Review of a minibinder against a Catalinimonas DUF4468 domain-containing protein

The site on this DUF4468 domain-containing protein from Catalinimonas posed a mixed chemical problem. A strand edge offered backbone hydrogen bonds beside aromatic side chains, while a neighbouring helix scattered methionine and leucine among serines and acidic residues. A binder had to cover the nonpolar patches without stranding the polar groups between them.

Target sequence: MILRGYSQPLDYSYTSEGKLVFSEVITVEEAEKNDLFALAVESFSKENKVRKDKENKTIRVSRSYTFHEKGILSRTPYAEINYQLFLEFKDNRYRYQLKDFDFLPYARNRYGKYETVERKRKSLENVIQNDSDWKEQEEAFLSMLNSEIDLLKLTMQGNLPKKADDSVSQVIELKEEW

The starting design was a 63-residue minibinder with one strand and two helices.

Starting sequence: MRKRRFYLTPNDGASSEYAEAMQKLAEARQELRRKIAAGEDAEEAMEEYMRVRREALEMLRAQ

A model of the two together, with the target as the first chain:
């Protein structure tokens, strides 16, 4: 089994307003909307930061990760990255969105302890475009997002091949009709 | 040249099982992509990624 689609890079996508988003519609054969919603509710039942909307059949999961820089003899926190996983369901399909990315850097305080610097919180889009260090973090970031997507697909029993893309920024329109 | 390496850890709000699966998958994927980019033989890294992916599914199904 040589190179299936599992190692393909995830491309940056932006809304027309410039907001970073990753989104895909996943087909699930012979699955009704309510069954997909119930499966997702069960799959995220142990998550602490989950908002479920039973009326609209949507799920929002808040994710927060600390990126660490690994030195030869040390591991130091570098930044916190936060995002939302948003799920919507229809008969035989669901859509995920990974969106609302922010970046909260760490710095050493007066006592030598690392802490987040709230005043320097900014959108991840700004970091990607303007921070020369981003390329060093990019692989870890994209690997994290791919893991979220892989686990979602595994738990939802979706099994669609991903498109093979180069690492190219693109603009997408998030449609209410999908 | 020294290459800065980054890795992630989950903060509060994720279950330990999901967070562990996420982290293991991300690390295996990073190693696979590193070998591909370096032109190294990536077959073992691909097999490890697929193994970790199967283990993650089994762990999540046991919930």
């Amino acid at each position: 089994m040589i190179l299936r689609g599992y190692s393909q890079p995830l491309d940056y996508s932006y809304t027309s307003e410039g907001k970073l988003v990753f989104s895909e519609v996943i087909t699930v054969e012979e699955a009704e909307k309510n069954d997909l919603f119930a499966l997702a509710v069960e799959s995220f039942s142990k998550e602490n930061k989950v908002r479920k909307d039973k009326e609209n059949k949507t799920i929002r999961v808040s994710r927060s990760y600390t990126f660490h820089e690994k030195g030869i003899l040390s591991r130091t926190p570098y930044a916190e990255i936060n995002y939302q996983l948003f799920l919507e369901f229809k008969d035989n399909r669901y859509r995920y969105q990974l969106k609302d990315f922010d970046f909260l850097p760490y710095a050493r305080n007066r006592y030598g302890k690392y802490e987040t610097v709230e005043r320097k919180r900014k959108s991840l889009e700004n970091v990607i475009q303007n921070d020369s260090d981003w390329k060093e973090q990019e692989e870890a970031f994209l690997s994290m997002l791919n893991s979220e997507i892989d686990l979602l697909k595994l738990t939802m029993q979706g099994n669609l091949p991903k498109k093979a893309d180069d690492s190219v920024s693109q603009v997408i329109e998030l449609k209410e009709e999908w | 040249m020294r290459k800065r390496r980054f890795y992630l850890t989950p903060n509060d709000g994720a279950s330990s099982e999901y967070a562990e699966a996420m982290q293991k998958l991300a690390e295996a994927r990073q190693e696979l992509r590193r070998k591909i980019a370096a032109g190294e033989d990536a077959e073992e890294a691909m097999e490890e990624y697929m193994r970790v992916r199967r283990e993650a599914l089994e762990m999540l199904r046991a919930q």

All structures were computer models, and all effects on binding were predicted from them rather than measured. Each mutant was built on and compared with the template, meaning the best design up to that point. Substitutions always refer to the binder.

1. Asp12→Asn with Leu57→Asn seemed to enhance predicted affinity. On the binder's second helix, Leu57 had rested against target Leu154. Asn57 kept that contact, reached target Leu151 and hydrogen-bonded to target Thr155, so a small amide appeared to suit this border between nonpolar and polar surface. Binder loop residue 12 only grazed the target in either form. The new hydrogen bond was a plausible cause, though the substitutions were not separated. This mutant became the template.

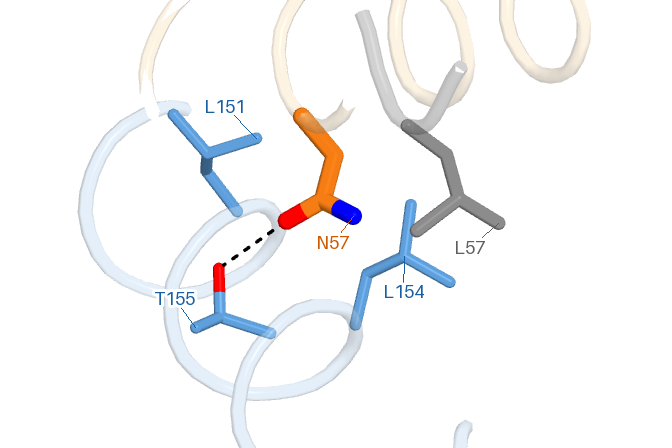
Leu57→Asn, with the old side chain gray, the new one orange, and target Leu151, Leu154 and Thr155 blue. Throughout, dashed lines are the polar contacts of just the one model drawn; the text counts only contacts that most of the models share.

2. With Leu25→Thr and Met59→Gln, predicted binding went down sharply. Leu25, on the binder's first helix, had lain against target Ser147, whereas Met59, on the second, had only brushed target Lys46. The mutant could not be placed reliably, leaving no new contacts to inspect. Loss of leucine's nonpolar bulk was a reasonable suspect. The template was kept.

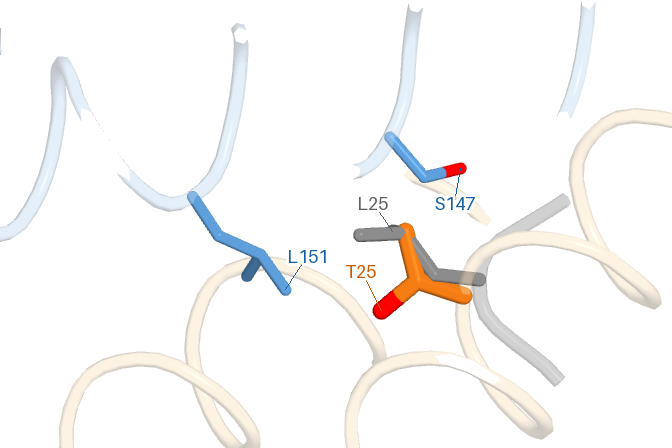
Leu25→Thr beside target Ser147 and Leu151.

3. For the Leu8→Tyr and Ala62→Leu mutant, the computed verdict was an impaired binder. On the binder's strand, Tyr8 retained leucine's contacts with target Phe67 and Met144 and added Tyr65. Near the binder's C-terminus, Ala62 had touched target Ser43 and shared a backbone hydrogen bond with it, but Leu62 found no lasting partner. Either that loss or the larger ring could have been responsible, and neither substitution was retained.

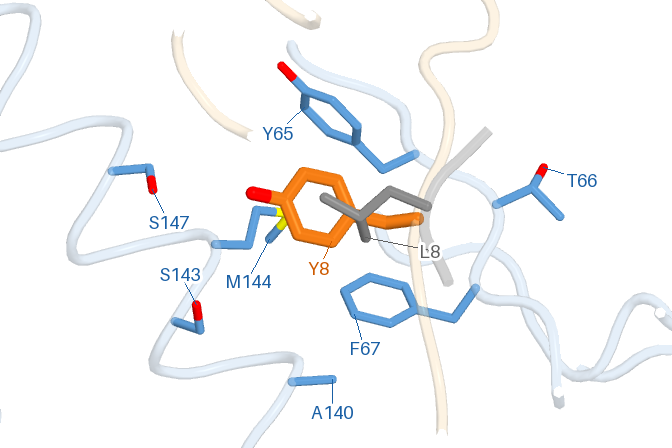
Leu8→Tyr among target residues including Tyr65, Phe67 and Met144.

4. Arg33→Tyr seemed to diminish modelled affinity. This first-helix arginine had leaned on target Pro9, and tyrosine touched both Pro9 and Tyr6 of that loop. Other contacts shifted both ways: binder Leu25 gained target Leu151, for example, while binder Asn57 lost it. The contacts did not clearly explain the decline, and the template stood.

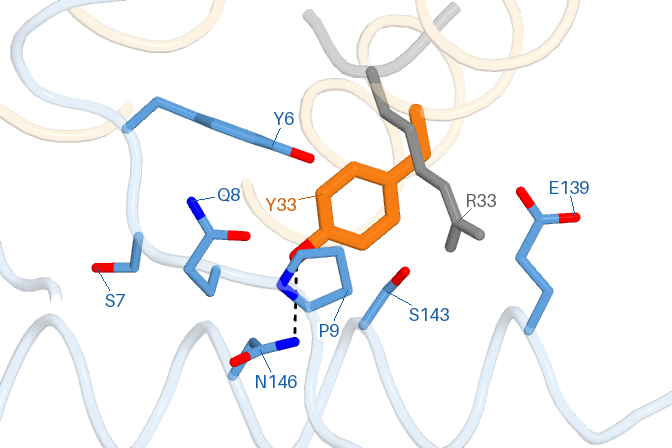
Arg33→Tyr near target Tyr6, Pro9 and Glu139.

5. With Leu32→Tyr, predicted binding went down. Leu32, on the binder's first helix, had contacted target Tyr6. Tyrosine preserved this, reached target Leu3 and hydrogen-bonded to the backbone of target Met1. However, binder Ile36 lost its hold on target Leu3 and Tyr6, suggesting that the ring displaced a useful neighbour. The substitution was dropped.

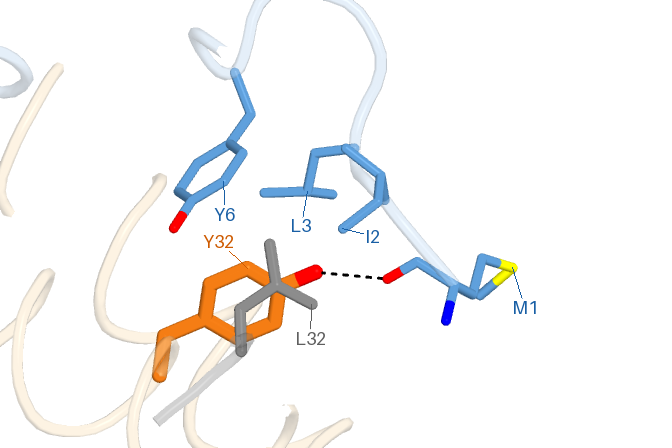
Leu32→Tyr with target Met1, Ile2, Leu3 and Tyr6.

6. For Leu25→Ala with Leu32→Tyr, the predicted verdict was a severely impaired binder. The two first-helix leucines had met target Ser147 and Tyr6, respectively, and no dependable complex emerged without them. Because Leu32→Tyr alone had cost less, trimming residue 25 to a methyl group probably caused the further damage, perhaps by leaving a gap against the target helix. The template was unchanged.

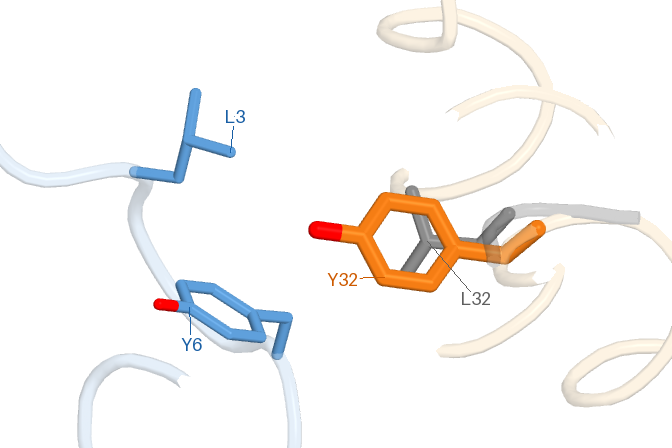
Leu32→Tyr next to target Leu3 and Tyr6.

7. Arg53→Ile with Leu60→Phe appeared to enhance computed affinity. On the binder's second helix, Arg53 had lain against target Asp150 and Leu154. Isoleucine kept both and added target Leu151 and Leu160, consistent with a branched hydrocarbon suiting this leucine cluster. Farther along that binder helix, residue 60 made only glancing contacts before and after. Ile53 was thus the likelier contributor, though untested alone. Both entered the template.

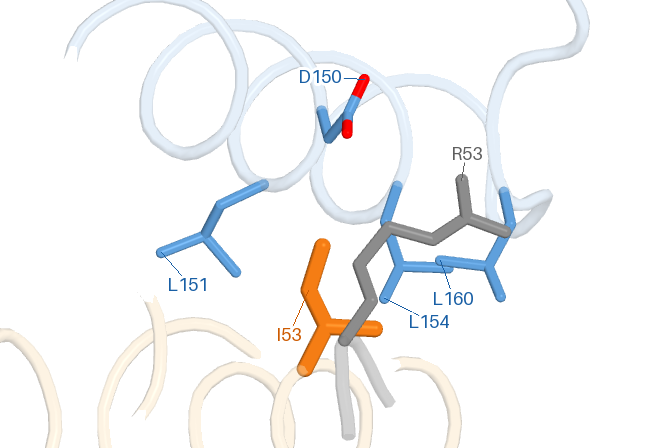
Arg53→Ile with target Asp150, Leu151, Leu154 and Leu160.

8. With Ile36→Glu and Met50→Leu, predicted binding stayed about level. On the binder's first helix, residue 36 exchanged contacts with target Leu3 and Ser7 for a hydrogen bond to target Tyr6. On the second, Met50 had touched target Tyr6 and Leu160, whereas leucine only skimmed target Gly5 and Leu160. Polar gains may have offset the lost packing. Neither substitution was carried forward.

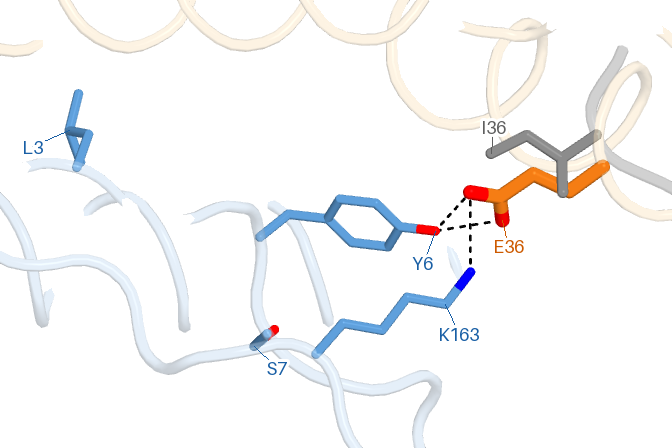
Ile36→Glu near target Leu3, Tyr6, Ser7 and Lys163.

9. For Leu8→Arg with Tyr18→Arg, the modelled verdict was a greatly impaired binder. Binder Leu8 had sat among target Tyr65, Phe67 and Met144, and Tyr18, on the binder's first helix, had hydrogen-bonded to target Glu47 and Arg63. No trustworthy binding arrangement was found. Burying a charge in the nonpolar patch, or bringing one near target Arg63, could each have been costly. The template was retained.

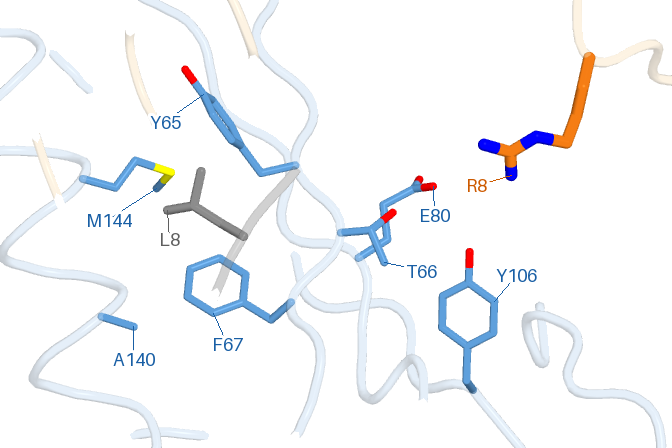
Leu8→Arg laid onto the template's pose, near target Tyr65, Phe67 and Met144.

10. Pro10→Leu seemed to enhance predicted affinity. Both side chains, at the end of the binder's strand, rested on target Tyr65. Elsewhere, binder Ala26 gained target Met144 and binder Met46 lost target Met1. Leucine may have covered the aromatic ring better or relaxed the strand, although the contacts did not settle this. Leu10 joined the template.

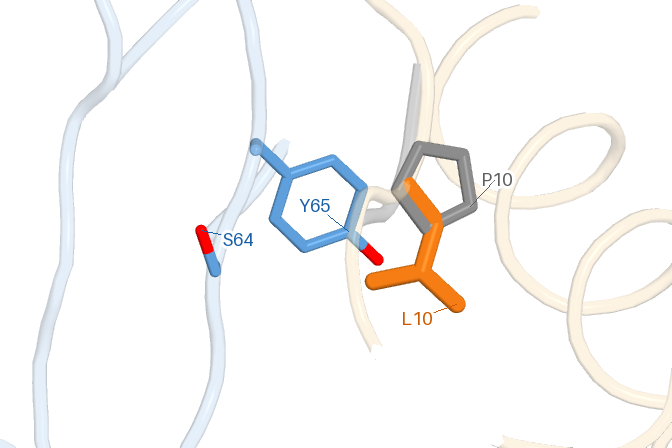
Pro10→Leu beside target Ser64 and Tyr65.

11. With Met22→Phe and Arg29→Tyr, computed binding fell steeply. On the binder's first helix, residue 22 traded target Leu151 for Tyr65, Met144, Ser147 and Glu148. Two turns along, Tyr29 hydrogen-bonded to target Asn146 but lacked arginine's salt bridge to target Asp150 and its contacts with target Tyr6 and Ser147. Lost charge pairing or crowding by the rings could have explained the fall. Both were discarded.

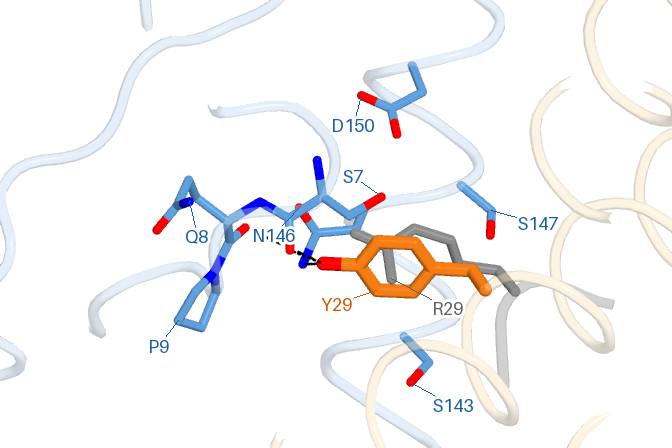
Arg29→Tyr among target residues including Ser143, Asn146, Ser147 and Asp150.

12. For Phe6→Trp with Gln30→Arg, the predicted verdict was a roughly equivalent binder. On the binder's strand, Trp6 kept phenylalanine's partners, added target Phe67 and His68, and hydrogen-bonded to target Glu136. Arg30, on the first helix, gained a salt bridge to target Glu139. Meanwhile, binder Leu8 lost target Met144 and binder Arg4 lost packing against target Glu136, which may have cancelled the gains. The template stayed.

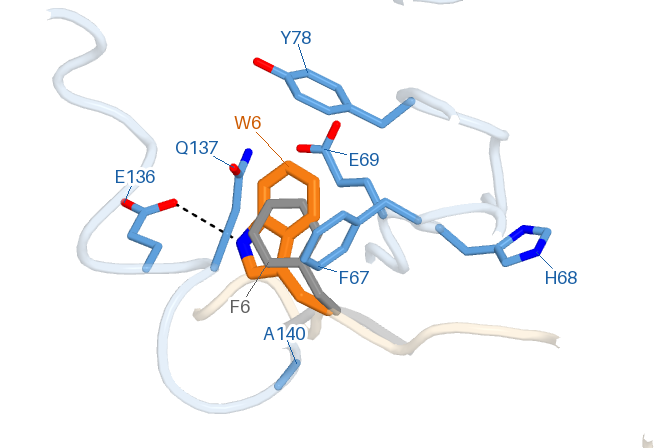
Phe6→Trp near target Phe67, His68, Glu69, Tyr78 and Glu136.

13. Asn57→Gln appeared to diminish modelled affinity. The longer side chain still touched target Leu154 from the binder's second helix, but no longer hydrogen-bonded to target Thr155. Since both residues carry an amide, the difference probably lay in reach, with the extra methylene misplacing the bonding group. Asn57 remained in the template.

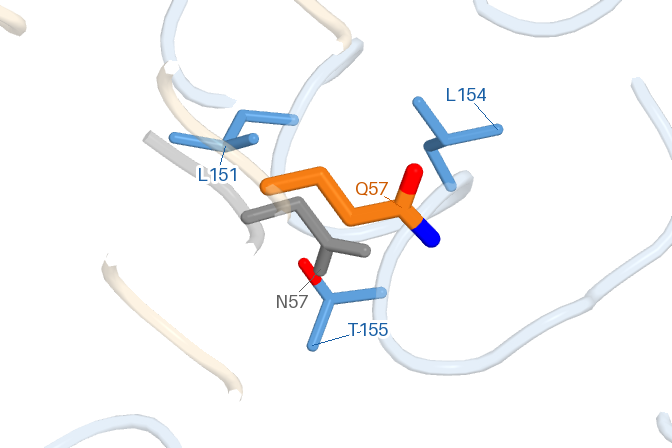
Asn57→Gln with target Leu151, Leu154 and Thr155.

14. With Glu43→Asp and Arg54→Val, predicted binding went down. Both lay on the binder's second helix, where, before and after, residue 43 had no consistent target partner and residue 54 only grazed target Leu154. Their own contacts gave no explanation. Aspartate and valine favor helices less than the residues they replaced, so an indirect structural cost was possible. Neither was kept.

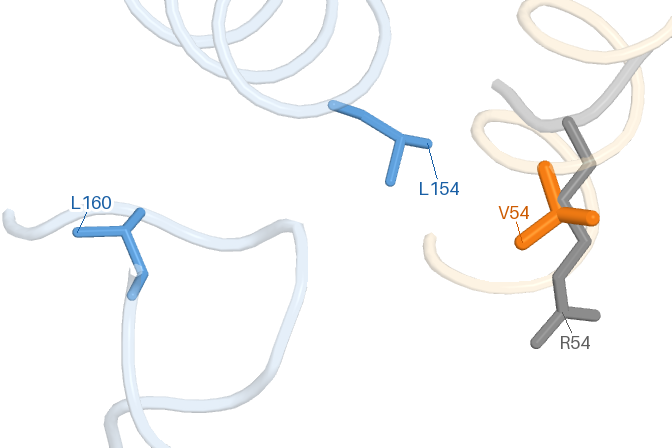
Arg54→Val near target Leu154 and Leu160.

15. For Leu8→Pro with Ala14→Val, the computed verdict was a greatly improved binder. Pro8 preserved the binder strand's contacts with target Tyr65, Phe67 and Met144. In the following loop, Ala14 had only brushed target Lys46 and Asn48, whereas valine settled against target Glu47. Binder Gly13 regained a backbone hydrogen bond with target Asn48, and binder Glu27 formed a salt bridge with target Arg75, although some contacts with target His68 disappeared. Proline may have stiffened the strand and valine seated the loop, but their shares were unresolved. Both were adopted.

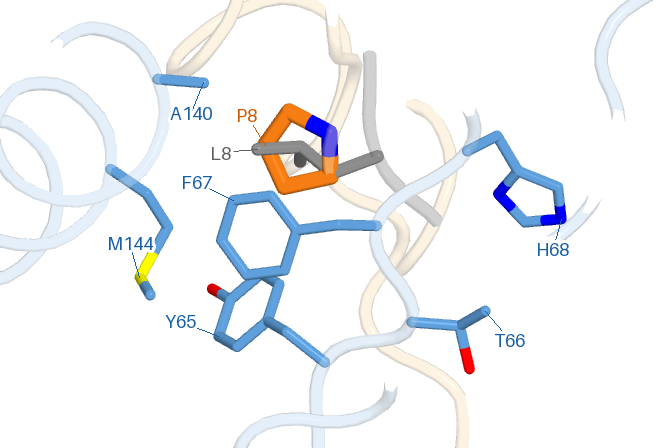
Leu8→Pro among target residues including Tyr65, Phe67, His68 and Met144.

Mutant 15 was the best design overall and was predicted to bind far better than the start. It carried Leu8→Pro, Pro10→Leu, Asp12→Asn, Ala14→Val, Arg53→Ile, Leu57→Asn and Leu60→Phe.

Final sequence: MRKRRFYPTLNNGVSSEYAEAMQKLAEARQELRRKIAAGEDAEEAMEEYMRVIREANEMFRAQ

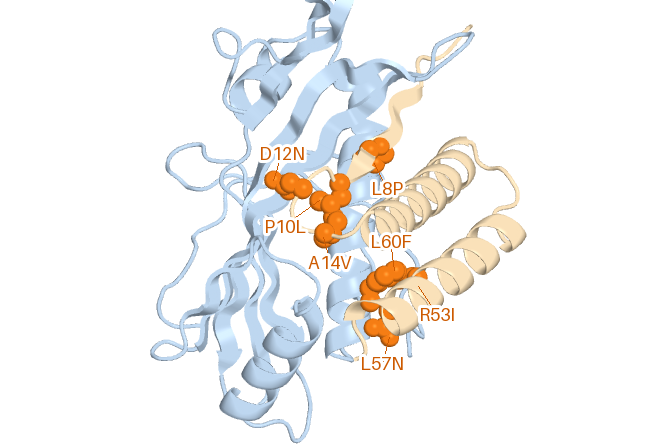
The final complex, with the target pale blue, the binder pale orange and side chains that differ from the start as orange spheres.

The predictions favored a binder whose residues 5, 7, 9 and 11 paired through their backbones with target Lys70, His68, Thr66 and Ser64. Around that pairing, the best design placed arginine at 4 among target acids, an aromatic at 6 against target Tyr78, and nonpolar proline at 8 and leucine at 10 over target Tyr65, with valine at 14 in the adjoining loop.

Against the target helix, the predictions favored leucine at binder position 25, flexible methionine and arginine at 22 and 29, isoleucine at 53 for the leucine cluster, and a short amide at 57 for target Thr155. Of these preferences, Leu10 and Asn57 had the cleanest support, from single substitutions.

The models disfavored tyrosine at binder positions 32 and 33 and glutamine at 57. Paired substitutions also cautioned against shrinking residue 25, placing arginines at 8 and 18, or putting rings at 22 and 29. Larger aromatic side chains often touched more of the target without improving predicted binding.